# Reading an antibody interface on HNE_3437

A lone tryptophan sits in a loop of UPF0386 protein HNE_3437, from Hyphomonas neptunium, among arginines and an aspartate. Our binder, an antibody Fv, covers this loop, neighbouring helices and the chain's end. Every structure and outcome here is a model's prediction, and experiments might disagree.

Target: MDISRAEQRILHLLAQGGRIDLVRDEAGKLTDAHCYSRDGWRYTGLDMALFRKLKRRRTIASERGQPYRITRRGLQLVRSQPDNC

Starting design: VH: QVQLQQSGTELMRPGASVKISCKAFGYTFTDYSMNWMKQRPGQGLDWIGYIYVENDFTTNNRKFKGKATLTVDRSSSTAYMELSSLTSEDSAVYYCARGFTFASPFDYWGQGTLVTVSA VL: DIVLTQSPTYLAVSLGQRATISCRASESVIIFDIDALHWYQQKPGQPPKLLIYRASNLASGIPARFSGSGSRTDFTLTINPVETDDVATYYCQQSSLFKSTFGSGTKLEIK

Co-folded model of the target and the binder:
């Protein structure tokens, strides 16, 4: 399965200890997702479309709704990309 | 104090494999990545790849596909690089260096390991 | 891959004068709104030593006569004044993508 360079950048960030925090409005509706490096730098290359795509591919997951972190499937998918080796 | 201690000089024959060690001191080994570099005599630095210690995730330079395998032993705070199917082109000094995440430099380096592959 | 082109390859500078070393990236090295471009000094028989990180930040223990400047794709390492201890090879390196790369190096000599 091939993934875009934008997806690969997110997954590499998460593979190095990064996370995705969800943002909800007052009614609890998901409105945004924020990607952070391990040391807390905000990466602005994540939007909701990319977040939903990564989740659909089961490359990210959370234990209690957040934070989202890379899964074993996500690590394997990034490792298998032509650019990773 | 942060220190990276590499294993000693390796004199090898063509076709053999060699495993170089890099033992980390003075920091939490699992919080960082370990990067590996190749430098042939009188030449520049080639980045081989890294391993993120916490989860064994690796990324390699395409140039070293099938040549270098990166591993860690967390219990001994030691990173390893194995070079396979050695040729004279693999004769070089190899360095380990501590990294962190994107935008971070390699702040501490091992002293280097000379690998010589006989012609 | 991001290619880093250093110039000049060799540089001879009189003691007390200014040395200027250029590094040009084939594409922007900006991530997190930071220039992920670093400079190293390497003397014969020694590992590289970090001099400048993120374009312009002086590493711990490095003399103030070393400085870095530039952004995006064009970067400069400046040594002013040059001293005998500065005879070495200098490398730029980028860490803005999941694969790192080094420049080809600049050898500084005293003339």
């Amino acid at each position: 399965m091939d993934i875009s360079r934008a997806e690969q950048r997110i997954l590499h960030l998460l593979a190095q200890g990064g996370r995705i925090d969800l943002v909800r409005d007052e009614a609890g509706k998901l409105t945004d997702a924020h990607c952070y490096s391990r040391d807390g730098w905000r990466y602005t290359g994540l939007d909701m479309a990319l977040f939903r795509k990564l989740k659909r591919r089961r490359t990210i997951a959370s234990e209690r709704g957040q934070p989202y972190r890379i899964t074993r499937r996500g690590l394997q998918l990034v490792r298998s990309q032509p650019d990773n080796c | 104090q942060v220190q990276l201690q590499q294993s000693g000089t390796e004199l090898m024959r063509p076709g053999a494999s060699v495993k170089i060690s890099c033992k980390a001191f003075g920091y939490t080994f699992t919080d960082y990545s370990m990067n590996w570099m190749k430098q042939r005599p009188g030449q520049g630095l080639d980045w081989i790849g890294y391993i993120y210690v916490e989860n064994d995730f690796t990324t390699n330079n395409r140039k070293f596909k099938g040549k270098a395998t990166l591993t860690v032993d967390r219990s001994s705070s030691t990173a390893y690089m194995e070079l396979s199917s050695l040729t004279s082109e693999d004769s070089a000094v190899y360095y380990c260096a501590r990294g962190f995440t994107f935008a971070s430099p390699f702040d501490y380096w091992g002293q280097g390991t000379l690998v010589t592959v006989s012609a | 891959d991001i290619v880093l082109t250093q110039s000049p390859t060799y540089l001879a500078v009189s003691l007390g004068q200014r040395a200027t070393i250029s590094c040009r990236a084939s594409e922007s090295v900006i991530i997190f709104d930071i220039d992920a471009l670093h400079w190293y000094q390497q003397k014969p028989g020694q590992p590289p030593k970090l001099l400048i990180y993120r374009a312009s930040n002086l590493a711990s223990g490095i003399p103030a006569r070393f400085s870095g400047s530039g952004s995006r794709t064009d970067f400069t390492l400046t040594i002013n004044p040059v001293e005998t201890d500065d005879v070495a090879t200098y490398y730029c390196q980028q860490s803005s993508l999941f694969k790192s790369t080094f420049g080809s190096g600049t050898k500084l000599e005293i003339k």

HC and LC mark the binder's heavy and light chains, each numbered sequentially; residues without a chain label are the target's. The starting design is our first running best.

## Round 1

Problem: Is predicted binding preserved, improved or reduced following LC K99T?

Solution: Reduced. LC K99, in CDR-L3, hydrogen-bonds to the D83 backbone and rests against D83 and N84. The variant cannot be placed reliably, but threonine is probably too short to do the same. We keep the lysine.

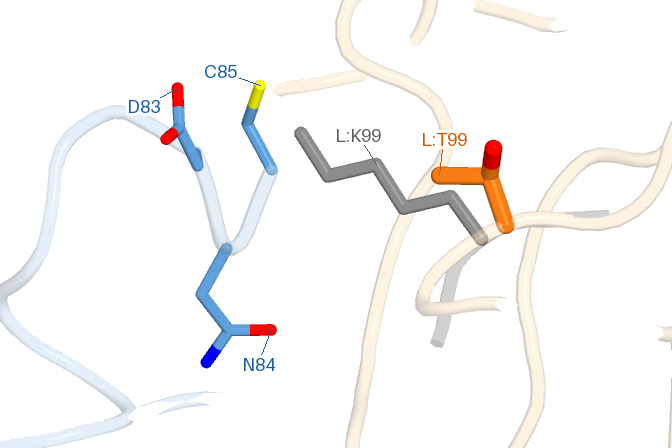
LC K99T beside D83, N84 and C85, with the old side chain gray, the new orange and target residues blue. In every panel, a dashed line is a polar contact in that particular model; the description keeps to bonds found in a majority of the models.

## Round 2

Problem: Is HC Y52S/F57I/T101I likely to gain or lose affinity?

Solution: Likely to lose a great deal, so we discard it. In CDR-H2, HC Y52 hydrogen-bonds to R38 and the Q16 backbone, while HC F57 covers H12, A15, L75 and V78. HC T101 only grazes the target. Losing both rings is a plausible cause, though no dependable pose emerges.

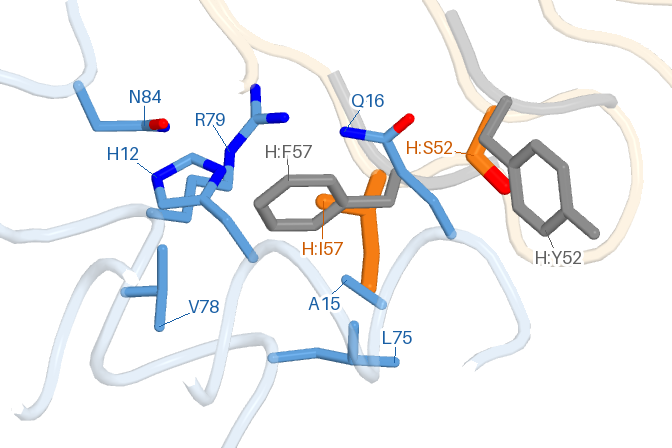
HC F57I and Y52S overlaid on the earlier pose, near H12, A15, Q16, L75 and V78.

## Round 3

Problem: Does LC I34L/F98G/K99T retain, exceed or fall short of the running best's predicted binding?

Solution: It falls short and is dropped. LC I34 touches W41, and LC F98 lies against H12 and D83. The new arrangement is uncertain. LC K99T already hurts alone, so we cannot judge its companions.

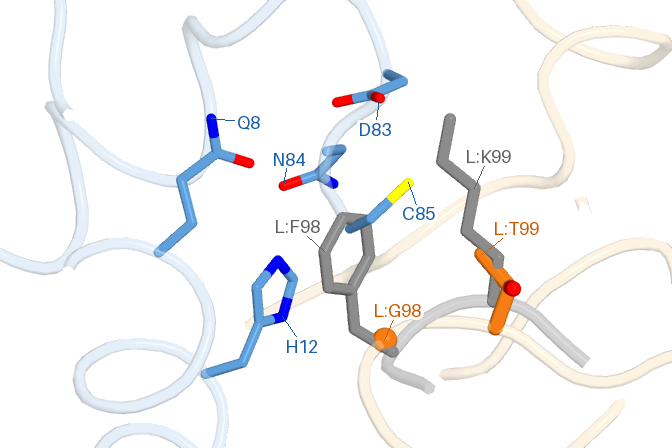
LC F98G and K99T near Q8, H12, D83 and N84.

## Round 4

Problem: How does HC D31S affect the computed favourability of binding?

Solution: It goes up, giving a new running best. This CDR-H1 position trades its salt bridge with R38 for a backbone hydrogen bond to it. LC K99 reaches C85, while some hydrogen bonds elsewhere lapse. The contacts do not explain the gain; perhaps the salt bridge never repaid the cost of stripping water from its charges.

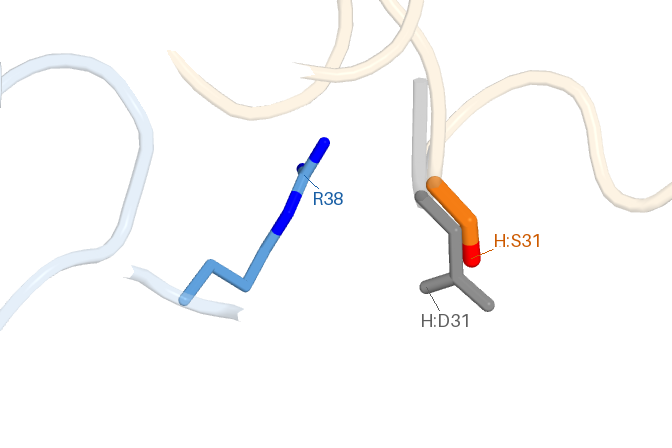
HC D31S beside R38.

## Round 5

Problem: Following HC D56W/F100D, is modelled binding preserved, improved or reduced?

Solution: Reduced, and we keep neither edit. HC D56 has no lasting target contact, whereas HC F100, in CDR-H3, lies against R38 and D39. An aspartate there might repel D39, but the pose is unresolved and the tryptophan could also be responsible.

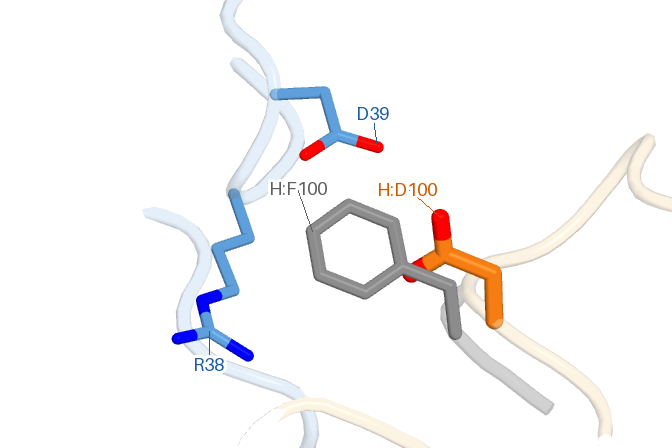
HC F100D beside R38 and D39.

## Round 6

Problem: Should we expect LC I34K/L97F to gain or lose affinity?

Solution: Expect a gain; this becomes the running best. LC K34 still lies against W41, where a lysine's long chain and charge can suit an aromatic face. LC L97 only brushes R9, but phenylalanine packs against R5 and R9. HC A103 also meets W41. Broader packing may explain the gain, though we cannot divide the credit.

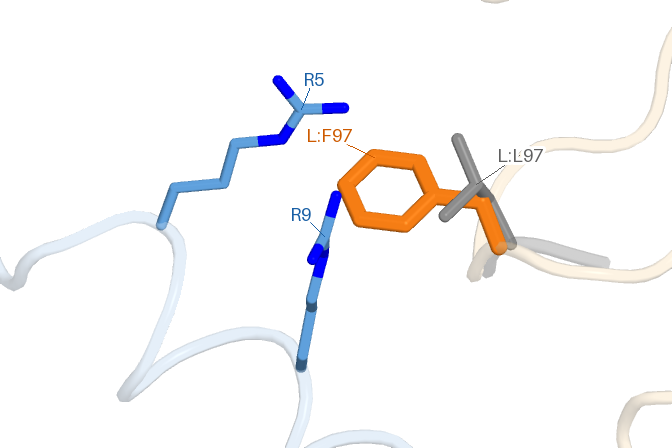
LC L97F beside R5 and R9.

## Round 7

Problem: Does HC Y52D with LC F32W retain, exceed or fall short of the running best's computed binding?

Solution: It falls far short and is rejected. HC Y52 links A15, Q16 and R38, while LC F32 nestles among L13, S37, W41, R42 and Y43. Aspartate may offer too little surface, or tryptophan too much bulk. Without a trustworthy pose, we cannot tell.

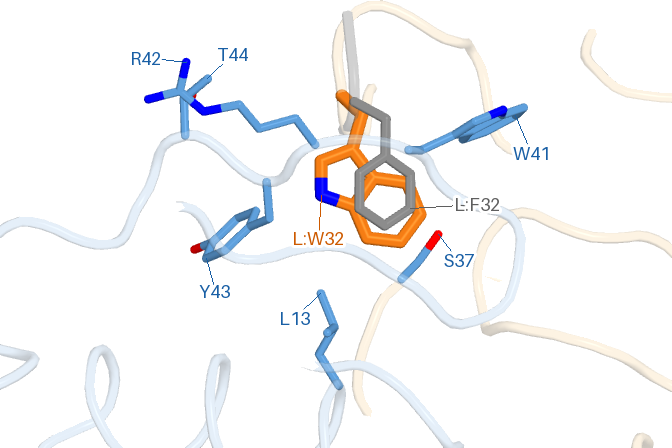
LC F32W among L13, S37, W41, R42 and Y43.

## Round 8

Problem: What happens to the predicted favourability of binding with HC S31V/F57N?

Solution: It is essentially unaffected, and the running best stands. HC V31 holds R38 through its backbone. HC N57 gives up the ring's packing on L75, V78 and R79, but keeps A15 and hydrogen-bonds to H12, as HC Y50 now does too. Polar contacts may offset the lost packing.

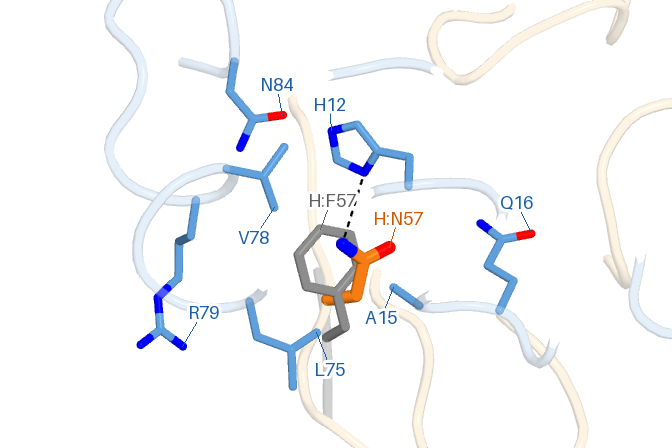
HC F57N near H12, A15, L75, V78 and R79.

## Round 9

Problem: Does HC A103S preserve, improve or reduce predicted binding?

Solution: It roughly preserves it, and we stay with alanine. The alanine touches W41, whereas serine finds no steady partner. That small contact apparently matters little.

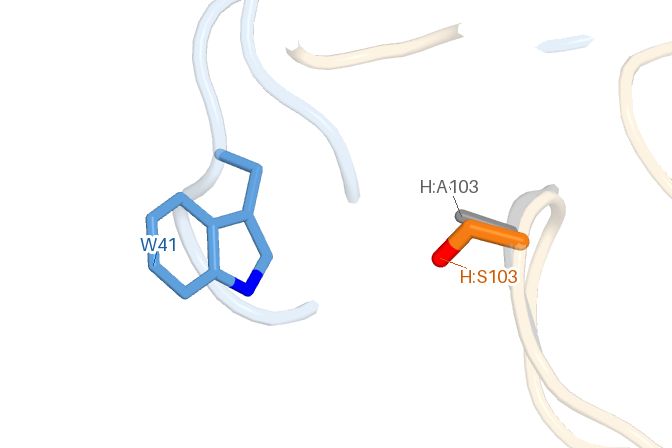
HC A103S beside W41.

## Round 10

Problem: Is HC F100K/F102K likely to gain or lose affinity?

Solution: Likely to gain, so both edits are carried forward. HC K100 replaces packing on R38 and D39 with packing and a salt bridge to D39. HC K102 leaves Q16 but keeps the ring's contact with H12 and L13, adding a hydrogen bond to H12. LC F97 and LC F98 also extend their packing. Lysine may suit this mixed surface by offering both a hydrocarbon stem and a polar tip.

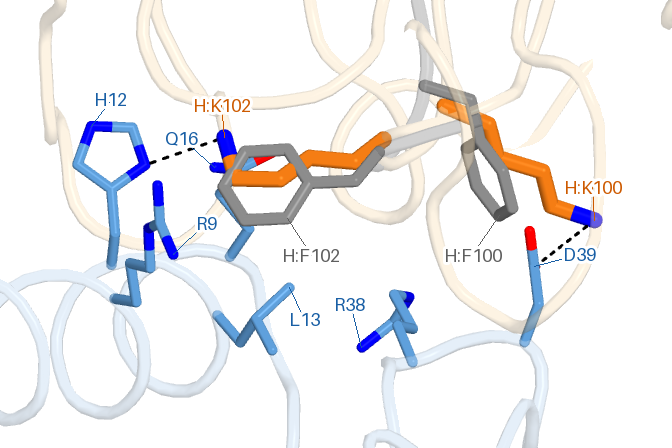
HC F102K and F100K near H12, L13, Q16, R38 and D39.

## Round 11

Problem: Does HC N55W/A103G with LC F97L retain, exceed or fall short of the running best's modelled binding?

Solution: It falls well short and is set aside. HC N55 hydrogen-bonds to the A15 backbone, HC A103 touches W41, and LC F97 spans R9, L13 and Y43. The variant's placement is unclear; a lost hydrogen bond, a looser loop or thinner packing could each contribute.

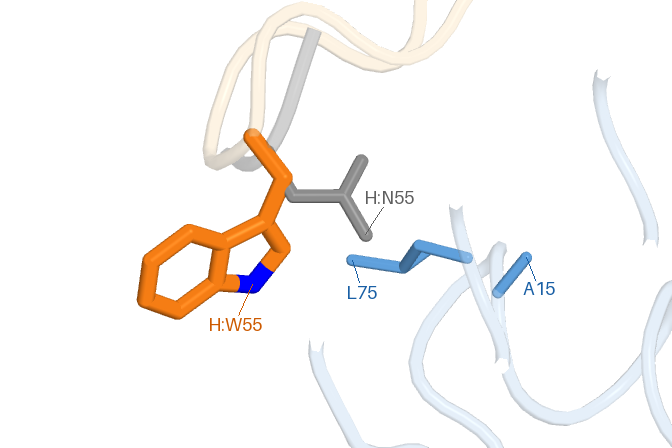
HC N55W overlaid on the earlier pose, near A15 and L75.

## Round 12

Problem: How does the computed favourability of binding respond to LC D35N?

Solution: It goes down, so aspartate stays. Neither residue steadily touches the target, leaving the contacts silent on why. The charge might support CDR-L1 or attract this arginine-rich surface from a distance.

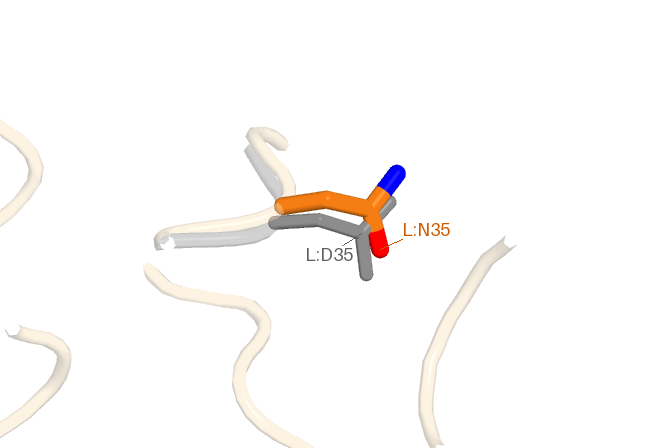
LC D35N, with no target residue close enough to draw.

## Round 13

Problem: Is predicted binding preserved, improved or reduced by HC S33G/F106L with LC S96V?

Solution: Improved, and we adopt all three. None has steady target contact beforehand, and afterwards only HC G33 skims R38. Yet HC K100 and HC K102 gain backbone hydrogen bonds to R38 and Q16 respectively, while HC Y50 loses its bond to Q16. The loops may be settling differently.

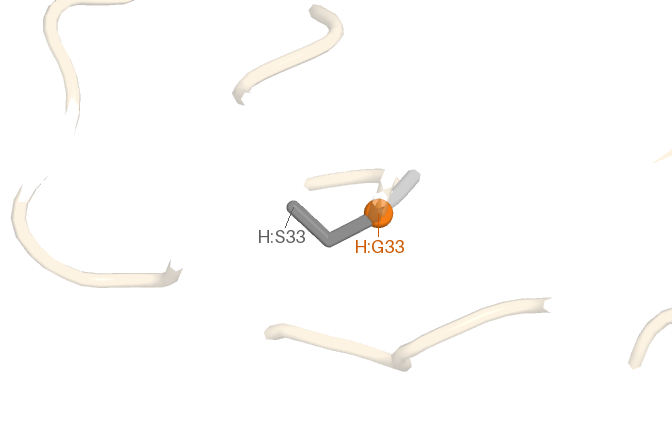
HC S33G, with no target residue close enough to draw.

## Round 14

Problem: Would you expect HC K102N with LC F97Q/F98L to gain or lose affinity?

Solution: Expect a large loss; the running best stays. HC N102 keeps the backbone bond to Q16 but leaves H12. LC Q97 loses hold of R9, L13 and Y43. Where LC F98 covers R5, Q8, R9, H12 and D83, leucine keeps only H12. Shrinking coverage of this helix is the likely cause.

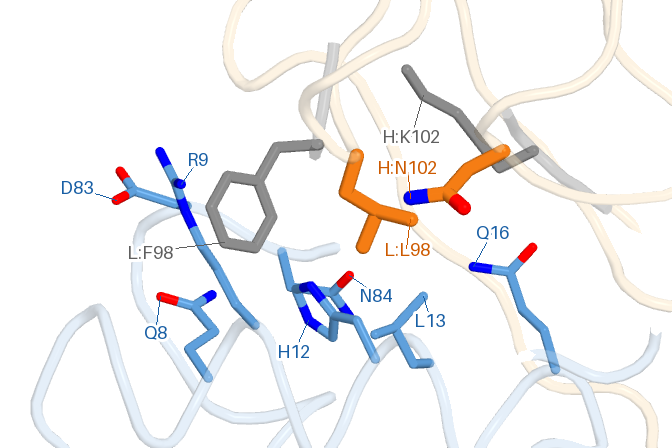
LC F98L and HC K102N near Q8, R9, H12, Q16 and D83.

## Round 15

Problem: Does HC F57N with LC F98S retain, exceed or fall short of the running best's predicted binding?

Solution: It falls far short and is discarded. Both original rings lie against H12, and the variant finds no convincing pose. HC F57N is tolerated in round 8, so suspicion falls on LC F98S or the combination, although the background has since changed.

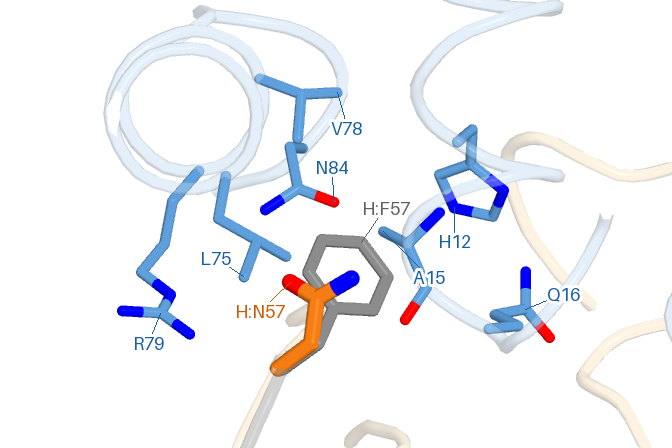
HC F57N overlaid on the earlier pose, near H12, A15, Q16, L75 and V78.

## What the target wants

The overall best comes from round 13 and is predicted to bind far better than the start. It carries HC D31S/S33G/F100K/F102K/F106L and LC I34K/S96V/L97F.

Final design: VH: QVQLQQSGTELMRPGASVKISCKAFGYTFTSYGMNWMKQRPGQGLDWIGYIYVENDFTTNNRKFKGKATLTVDRSSSTAYMELSSLTSEDSAVYYCARGKTKASPLDYWGQGTLVTVSA VL: DIVLTQSPTYLAVSLGQRATISCRASESVIIFDKDALHWYQQKPGQPPKLLIYRASNLASGIPARFSGSGSRTDFTLTINPVETDDVATYYCQQSVFFKSTFGSGTKLEIK

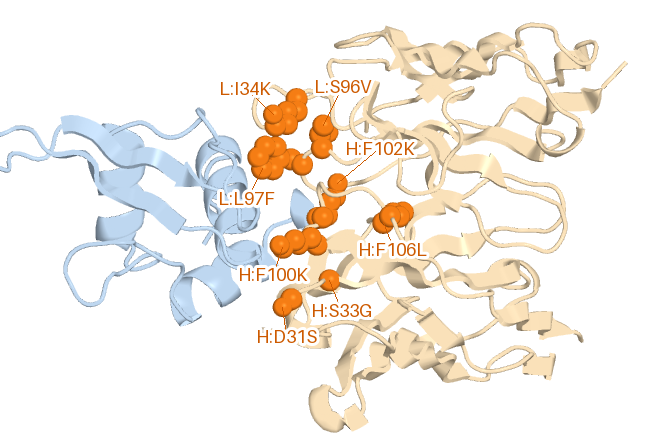
The final complex, with the target pale blue, the binder pale orange and changed side chains as orange spheres.

The predictions favor aromatic coverage: LC F97 and LC F98 along the helix bearing R9 and H12, LC F32 beside W41, and HC Y52 between Q16 and R38. Every variant removing one of these rings fares worse, though always with other edits. HC F57 packs broadly but appears more negotiable.

They also favor long side chains with polar tips: LC K34 against W41, LC K99 near the chain's end, and HC K100 and HC K102 in CDR-H3. The D39 salt bridge is absent from the final model, where HC K100 sits near the like charge of R38, so charge pairing is not the whole story. Backbone hydrogen bonds help hold R38, Q16 and N84.

Avoid shrinking the key rings, swapping LC K99 for threonine or neutralising LC D35. Nor should we assume an arginine needs an acidic partner: beside R38, the predictions prefer HC S31 to aspartate.